Mutations in a nanobody designed against a DUF945 domain-containing protein

A histidine sits on a helix of the target, a DUF945 domain-containing protein from Gammaproteobacteria, with leucines and a phenylalanine for neighbours. Its ring can both pack against nonpolar side chains and form hydrogen bonds, and the starting nanobody gathers around it. All structures and binding effects here are computed, so they are plausible estimates and not measurements.

Target sequence: MHTLSREQLNTLAPAIFATAPDQAVSDRYGFVPTCAVVDALQGEGWFPVRAQQTRVRDPQQRDTTRHMVRFRQDPARQIHVGDSVAELVLTNSHNRTAAYQLDLGLFRLVCSNGMVTPVGDMGGIRVRHGNKVVDQILEGSLALIDEAPSIAESVERFQAMRLTEAESQLYAQSALTLRYGEDWKELSPVTPEAILQARRPEDRDGNLWRVFNRTQENLMKGGLSGRSATGRHTRTRAIRSVTEDVRLNRALWQLTEHFALLKSGSIAA

Starting nanobody: QLQLVESGGGLVQAGGSMRLSCAASRNISDMLMGWHRQAPGKQRELVAKIFVLLTFYADSVKGRFTISRDNTKNTVYLQMNSLKVEDTAVYYCAAYDQDELQHYWGQGTQVTVSS

Residues are numbered sequentially along each chain, not by an antibody scheme. Every residue named below with a number above 115 belongs to the target, including that histidine, His258, and the rest belong to the binder. Each mutant is made from and compared with the baseline, the best design so far, which is initially the starting nanobody.

Will V52L let the modelled binder engage the target more strongly?

Prediction: No, far less strongly. Val52, in the binder's CDR2 loop, rests against the target's helical residues Ser174, Thr177 and Leu178. With leucine there, the binder cannot be placed reliably. Leucine is also nonpolar but reaches farther, which suggests a spot with little spare room.

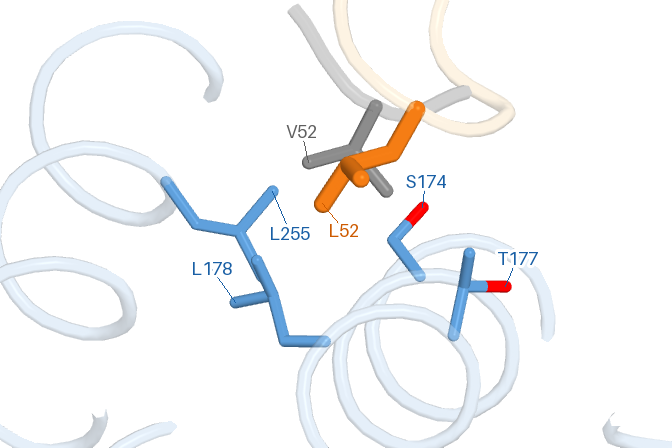
V52L beside target Ser174, Thr177, Leu178 and Leu255, with the old side chain gray, the new one orange and the target's residues blue. Dashes in these pictures mark polar contacts in a single prediction; the description keeps to bonds found in a majority of the models.

Would F51P likely compromise the binder's predicted hold on the target?

Prediction: Yes, severely. Phe51 of CDR2 lays its ring against target Gln254, Leu255 and His258, and the proline mutant has no dependable bound arrangement. Proline removes that broad surface and also constrains the backbone, so either effect could be responsible.

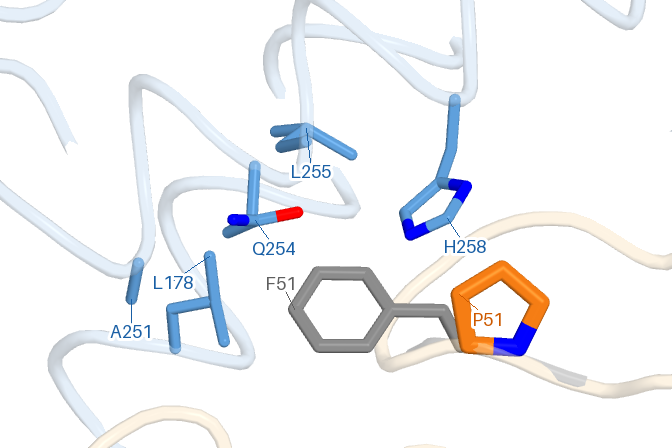
F51P laid onto the baseline's pose, with target Leu178, Ala251, Gln254, Leu255 and His258.

Should the V52Y mutant be classed as enhancing, reducing or neutral for predicted affinity?

Prediction: Strongly affinity-reducing. A large ring with a hydroxyl replaces the compact valine next to target Ser174, Thr177 and Leu178, and the binder's position becomes uncertain. As with leucine, crowding is a reasonable inference.

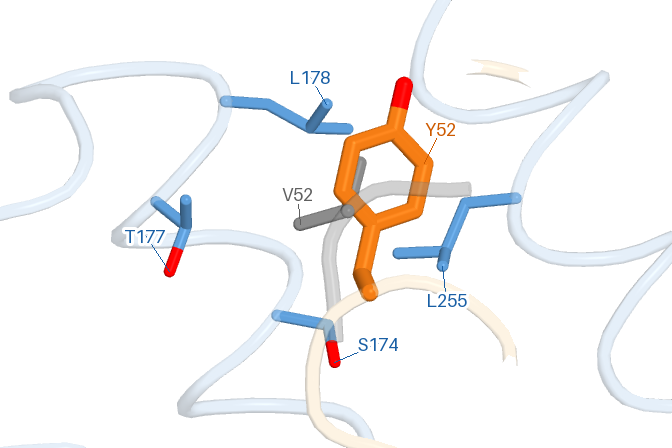
V52Y with target Ser174, Thr177, Leu178 and Leu255.

If you tried L53F in the binder, what effect on binding would you expect?

Prediction: A steep decline. Leu53 of CDR2 lies along target Leu170, Gln173 and Ser174, whereas the phenylalanine mutant yields no trustworthy complex. Being hydrophobic is apparently not enough, and a flat, rigid ring may fit this helix surface less well than a branched chain.

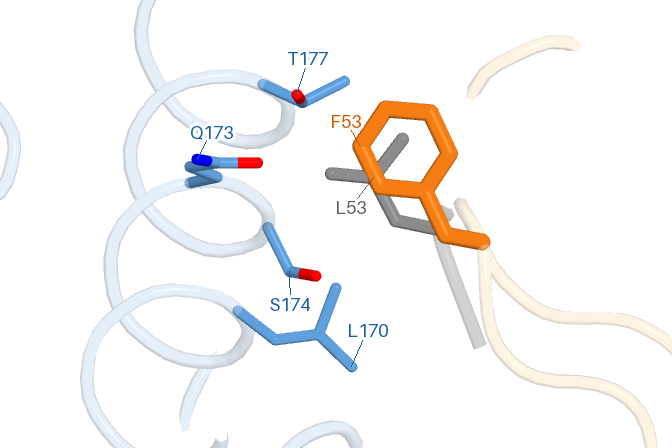
L53F with target Leu170, Gln173, Ser174 and Thr177.

Is the L54W mutant predicted to be a stronger binder than the baseline?

Prediction: No, much weaker. Leu54 of CDR2 nestles between target Leu170 on one helical stretch and Leu255, His258 and Phe259 on another. Tryptophan leaves the binding mode unresolved, probably because its double ring is too bulky for this largely nonpolar recess.

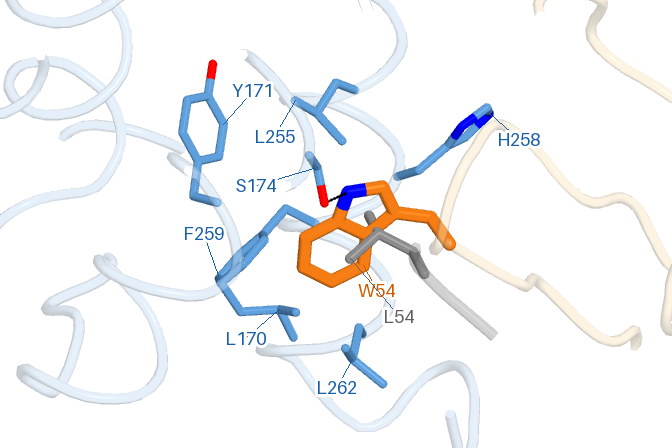
L54W among target residues including Leu170, Leu255, His258 and Phe259.

What is the computed binding outcome of L32I?

Prediction: An improvement. Leu32 of CDR1 leans on target His258, while isoleucine only grazes His258 and Gln254. Meanwhile, binder Lys49 gains a hydrogen bond to His258. Moving the side chain's branch closer to the backbone may leave room for that polar contact with the histidine. L32I is carried forward into the baseline.

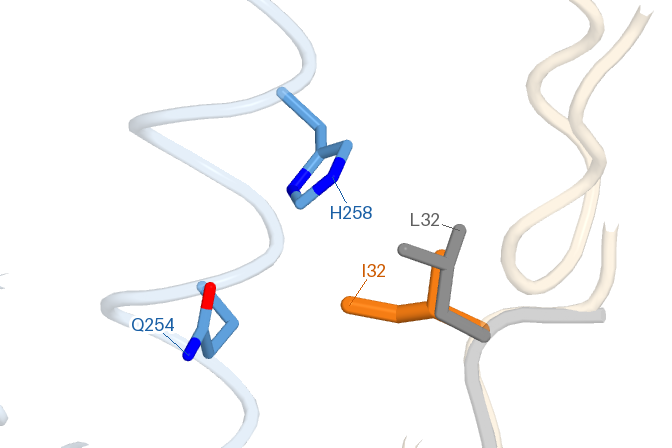
L32I with target Gln254 and His258.

Will F51L let the modelled binder engage the target more strongly?

Prediction: No, much less strongly. In this baseline, Phe51 reaches target Leu178 as well as Gln254, Leu255 and His258. With leucine, no convincing placement emerges. Leucine lacks proline's backbone constraint, so the two mutations together point to a need for the broad aromatic ring.

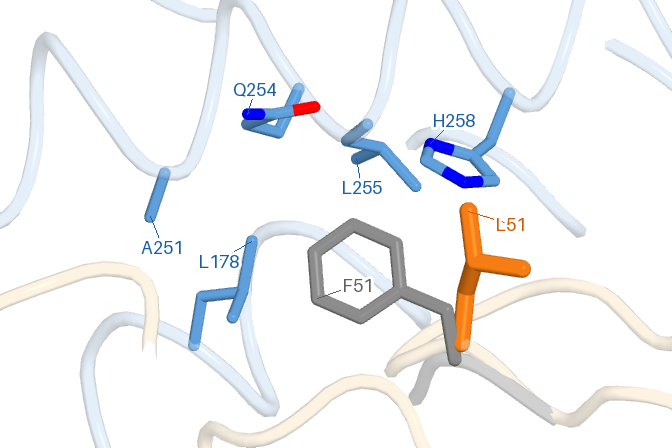
F51L laid onto the baseline's pose, with target Leu178, Ala251, Gln254, Leu255 and His258.

Would K49H likely compromise the binder's predicted hold on the target?

Prediction: Yes, and by a wide margin. Lys49 of CDR2 makes the hydrogen bond to target His258, and the histidine mutant cannot be positioned with confidence. A shorter, stiffer and mostly uncharged side chain may be unable to reach where lysine's flexible amino tip does.

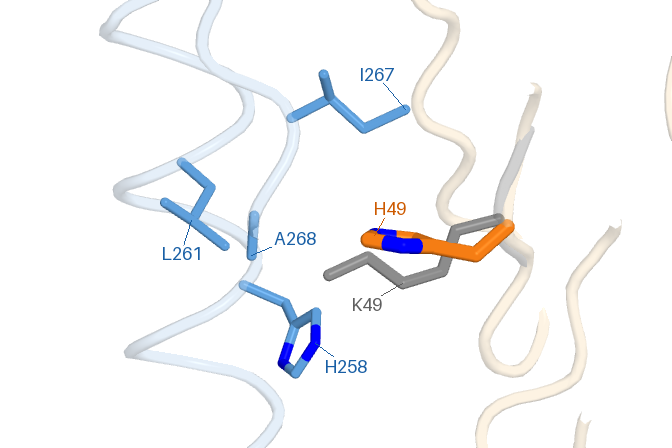
K49H laid onto the baseline's pose, with target His258, Leu261, Ile267 and Ala268.

Should the D30E mutant be classed as enhancing, reducing or neutral for predicted affinity?

Prediction: Neutral. Asp30 of CDR1 forms a salt bridge with target Arg247, and glutamate preserves it, presumably because the flexible arginine accommodates either length of acid. Binder Leu101 also picks up a contact with target Met122, without a clear net benefit. The baseline keeps Asp30.

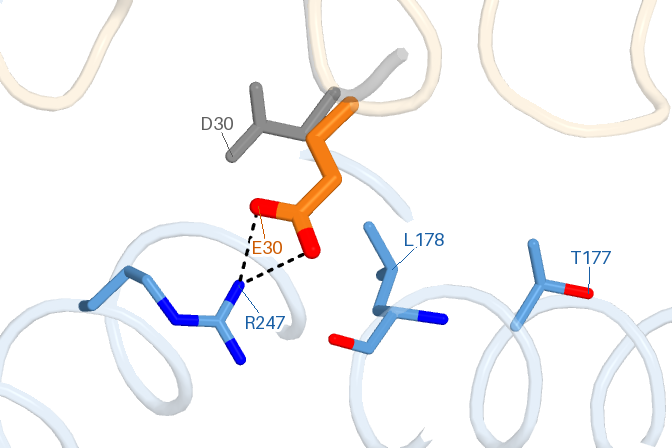
D30E with target Thr177, Leu178 and Arg247.

If you tried V52F in the binder, what effect on binding would you expect?

Prediction: A large decline. Valine's fit against target Ser174, Thr177 and Leu178 gives way to an ill-defined complex. Phenylalanine has no hydroxyl, so polarity is unlikely to be the whole explanation for the tyrosine result. Leucine, tyrosine and phenylalanine are all larger than valine and lack its branch next to the backbone, making size or shape the likelier cause.

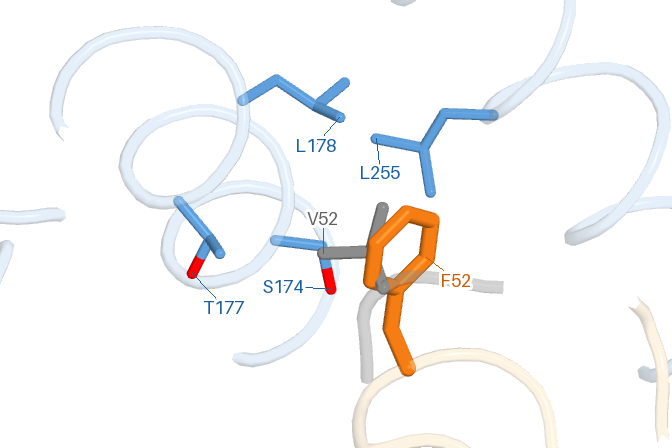
V52F with target Ser174, Thr177, Leu178 and Leu255.

Is the L53K mutant predicted to be a stronger binder than the baseline?

Prediction: No, far weaker. Leu53 covers target Leu170, Gln173 and Ser174, and with lysine the binder finds no reliable seat. None of those target residues offers a negative charge, so burying lysine's positive tip there is probably costly.

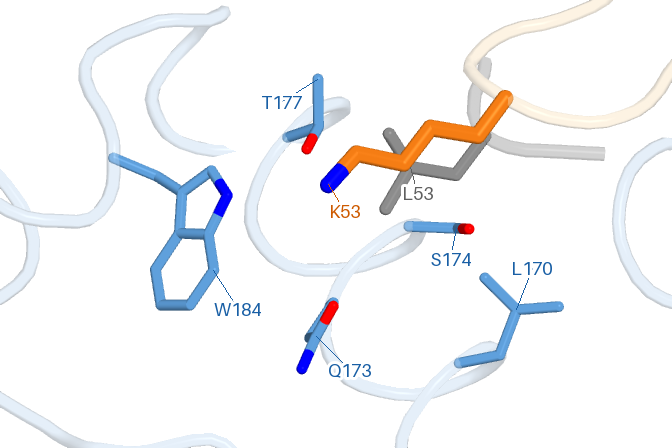
L53K with target Leu170, Gln173, Ser174, Thr177 and Trp184.

What is the computed binding outcome of L54P?

Prediction: A sharp reduction. Leu54 fills the space among target Leu170, Leu255, His258 and Phe259, while the proline mutant's placement is in doubt. Proline may underfill that space or distort CDR2. Taken with the tryptophan result, this suggests that leucine is close to the size and shape the recess accepts.

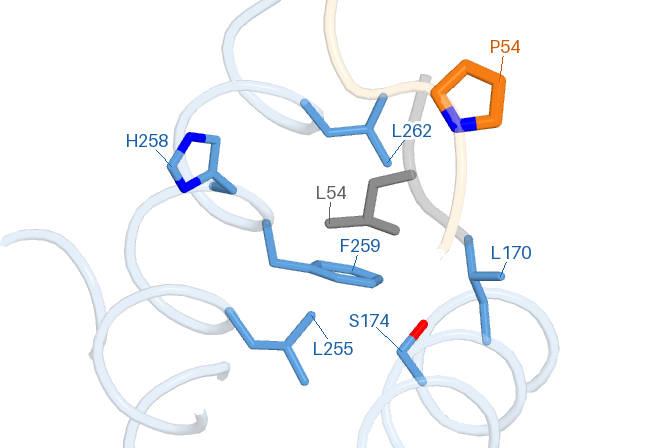
L54P laid onto the baseline's pose, with target residues including Leu170, Leu255, His258 and Phe259.

Will F56L let the modelled binder engage the target more strongly?

Prediction: Yes, more strongly. Phe56 of CDR2 contacts target His258, Leu261, Leu262 and Ile267, and leucine retains all but Leu262. In CDR3, binder Leu101 gains packing against target Gly124, and binder His103 gains a hydrogen bond to the backbone of target Asp121. The smaller nonpolar side chain may let the nanobody settle so that CDR3 fits better. F56L joins L32I in the baseline.

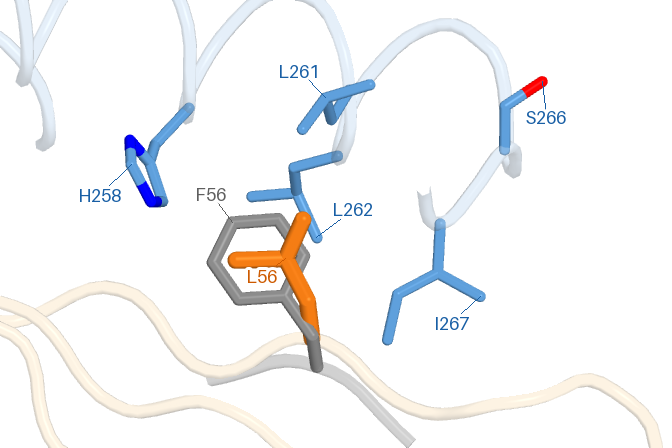
F56L with target His258, Leu261, Leu262, Ser266 and Ile267.

Would L101D likely compromise the binder's predicted hold on the target?

Prediction: Yes, greatly. Leu101 of CDR3 sits against target Gly124, Ile125, Arg126 and Arg250. Aspartate forms no salt bridge with either arginine and merely brushes Asp121 and Met122, while binder His103 loses its hydrogen bond to the Asp121 backbone. Despite the nearby positive charges, this patch seems to favor nonpolar packing.

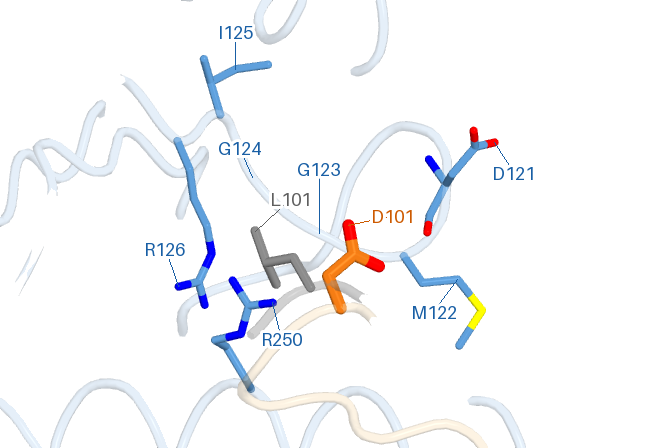
L101D with the target stretch from Asp121 to Arg126, and Arg250.

Should the Y57G mutant be classed as enhancing, reducing or neutral for predicted affinity?

Prediction: Affinity-reducing. Tyr57 of CDR2 only skims target Ile267, and glycine does the same, so the local contacts do not explain the result. Farther away, binder Gln98 loses its packing against target Gln254. Glycine might loosen the backbone and shift the binder, though that is speculative.

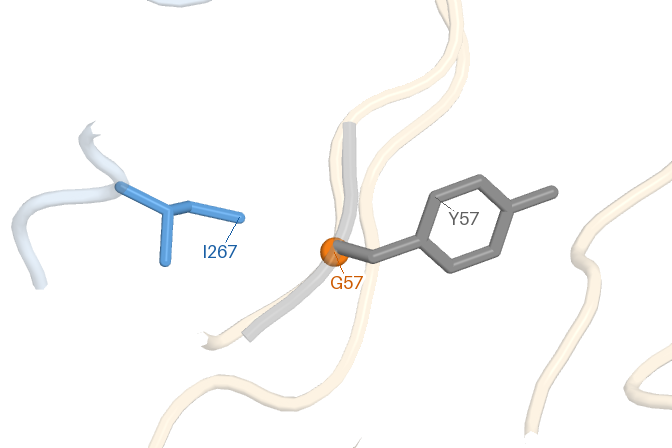
Y57G with target Ile267.

If you tried L56E in the binder, what effect on binding would you expect?

Prediction: A major decline. Leu56 lies against target His258, Leu261 and Ile267, and glutamate leaves the complex without a well-defined arrangement. Both phenylalanine and leucine pack here, so the likely problem is a charge placed against a mostly greasy surface.

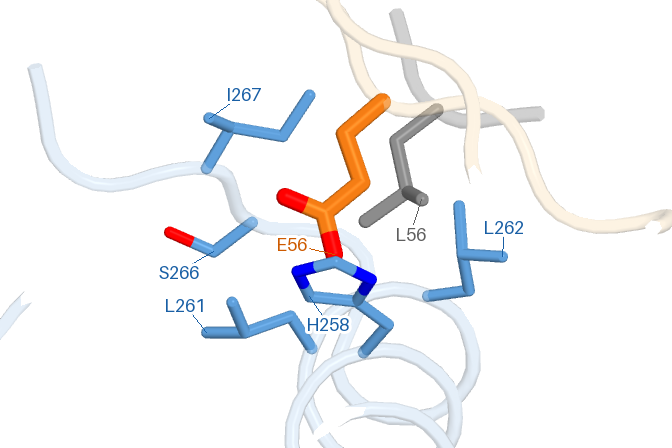
L56E with target His258, Leu261, Leu262, Ser266 and Ile267.

Is the L53K mutant, made with F56L now present, predicted to be a stronger binder than the baseline?

Prediction: No, weaker. Leu53 still rests on target Leu170, Gln173 and Ser174, whereas lysine makes no consistent contact with the target. The penalty is milder than on the earlier baseline, perhaps because the rest of the interface now compensates better, but leucine is favored in both settings and stays.

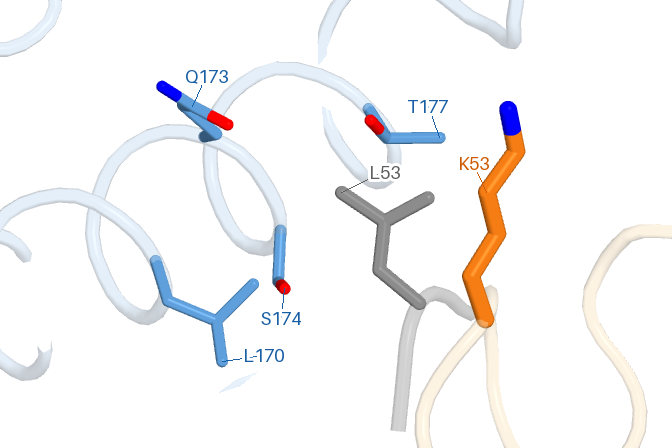
L53K with target Leu170, Gln173, Ser174 and Thr177.

The best design overall is L32I/F56L. It is predicted to bind far better than the starting nanobody, although confidence in its modelled interface is only moderate.

Final nanobody: QLQLVESGGGLVQAGGSMRLSCAASRNISDMIMGWHRQAPGKQRELVAKIFVLLTLYADSVKGRFTISRDNTKNTVYLQMNSLKVEDTAVYYCAAYDQDELQHYWGQGTQVTVSS

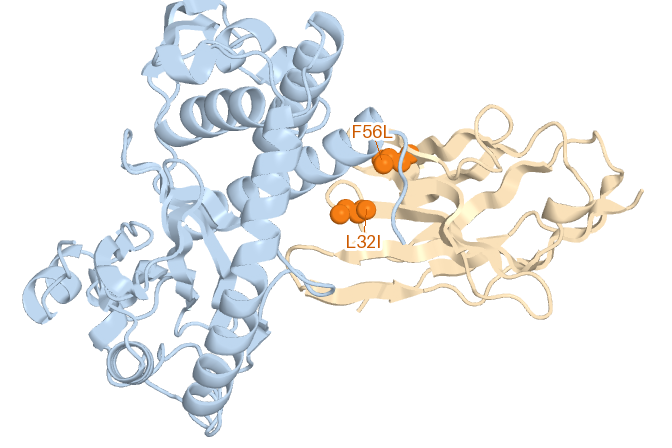
The whole final complex, with the target pale blue, the binder pale orange and the side chains changed by L32I/F56L as orange spheres.

For this target, the predictions favor a closely fitted, nonpolar CDR2 set against the helical surfaces around Ser174 and His258. On the binder, that means an aromatic ring at position 51, a compact valine at 52, and leucines at 53, 54 and 56. Near target His258, they prefer isoleucine to leucine at binder position 32 and lysine to histidine at 49, although the Lys49 hydrogen bond is not among the final model's contacts.

They also favor leucine at binder position 101, where CDR3 meets the target from Gly124 to Arg126. In the final model, polar contacts surround this packing: binder Tyr96 and His103 hydrogen-bond to the backbone of target Met122 and Asp121, respectively, and binder Glu100 pairs with target Arg126. Elsewhere, binder Asn71 hydrogen-bonds to target Glu182. None of these polar residues is tested by mutation. Either acid serves at binder position 30, and tyrosine is preferred to glycine at 57 despite little direct contact.

The predictions disfavor extra bulk at binder positions 52 to 54, loss of the ring at 51, proline at 51 or 54, a positive charge at 53 and a negative charge at 56 or 101. What they reward at the core of this site is a nonpolar side chain matched in size and shape to its own patch of the target.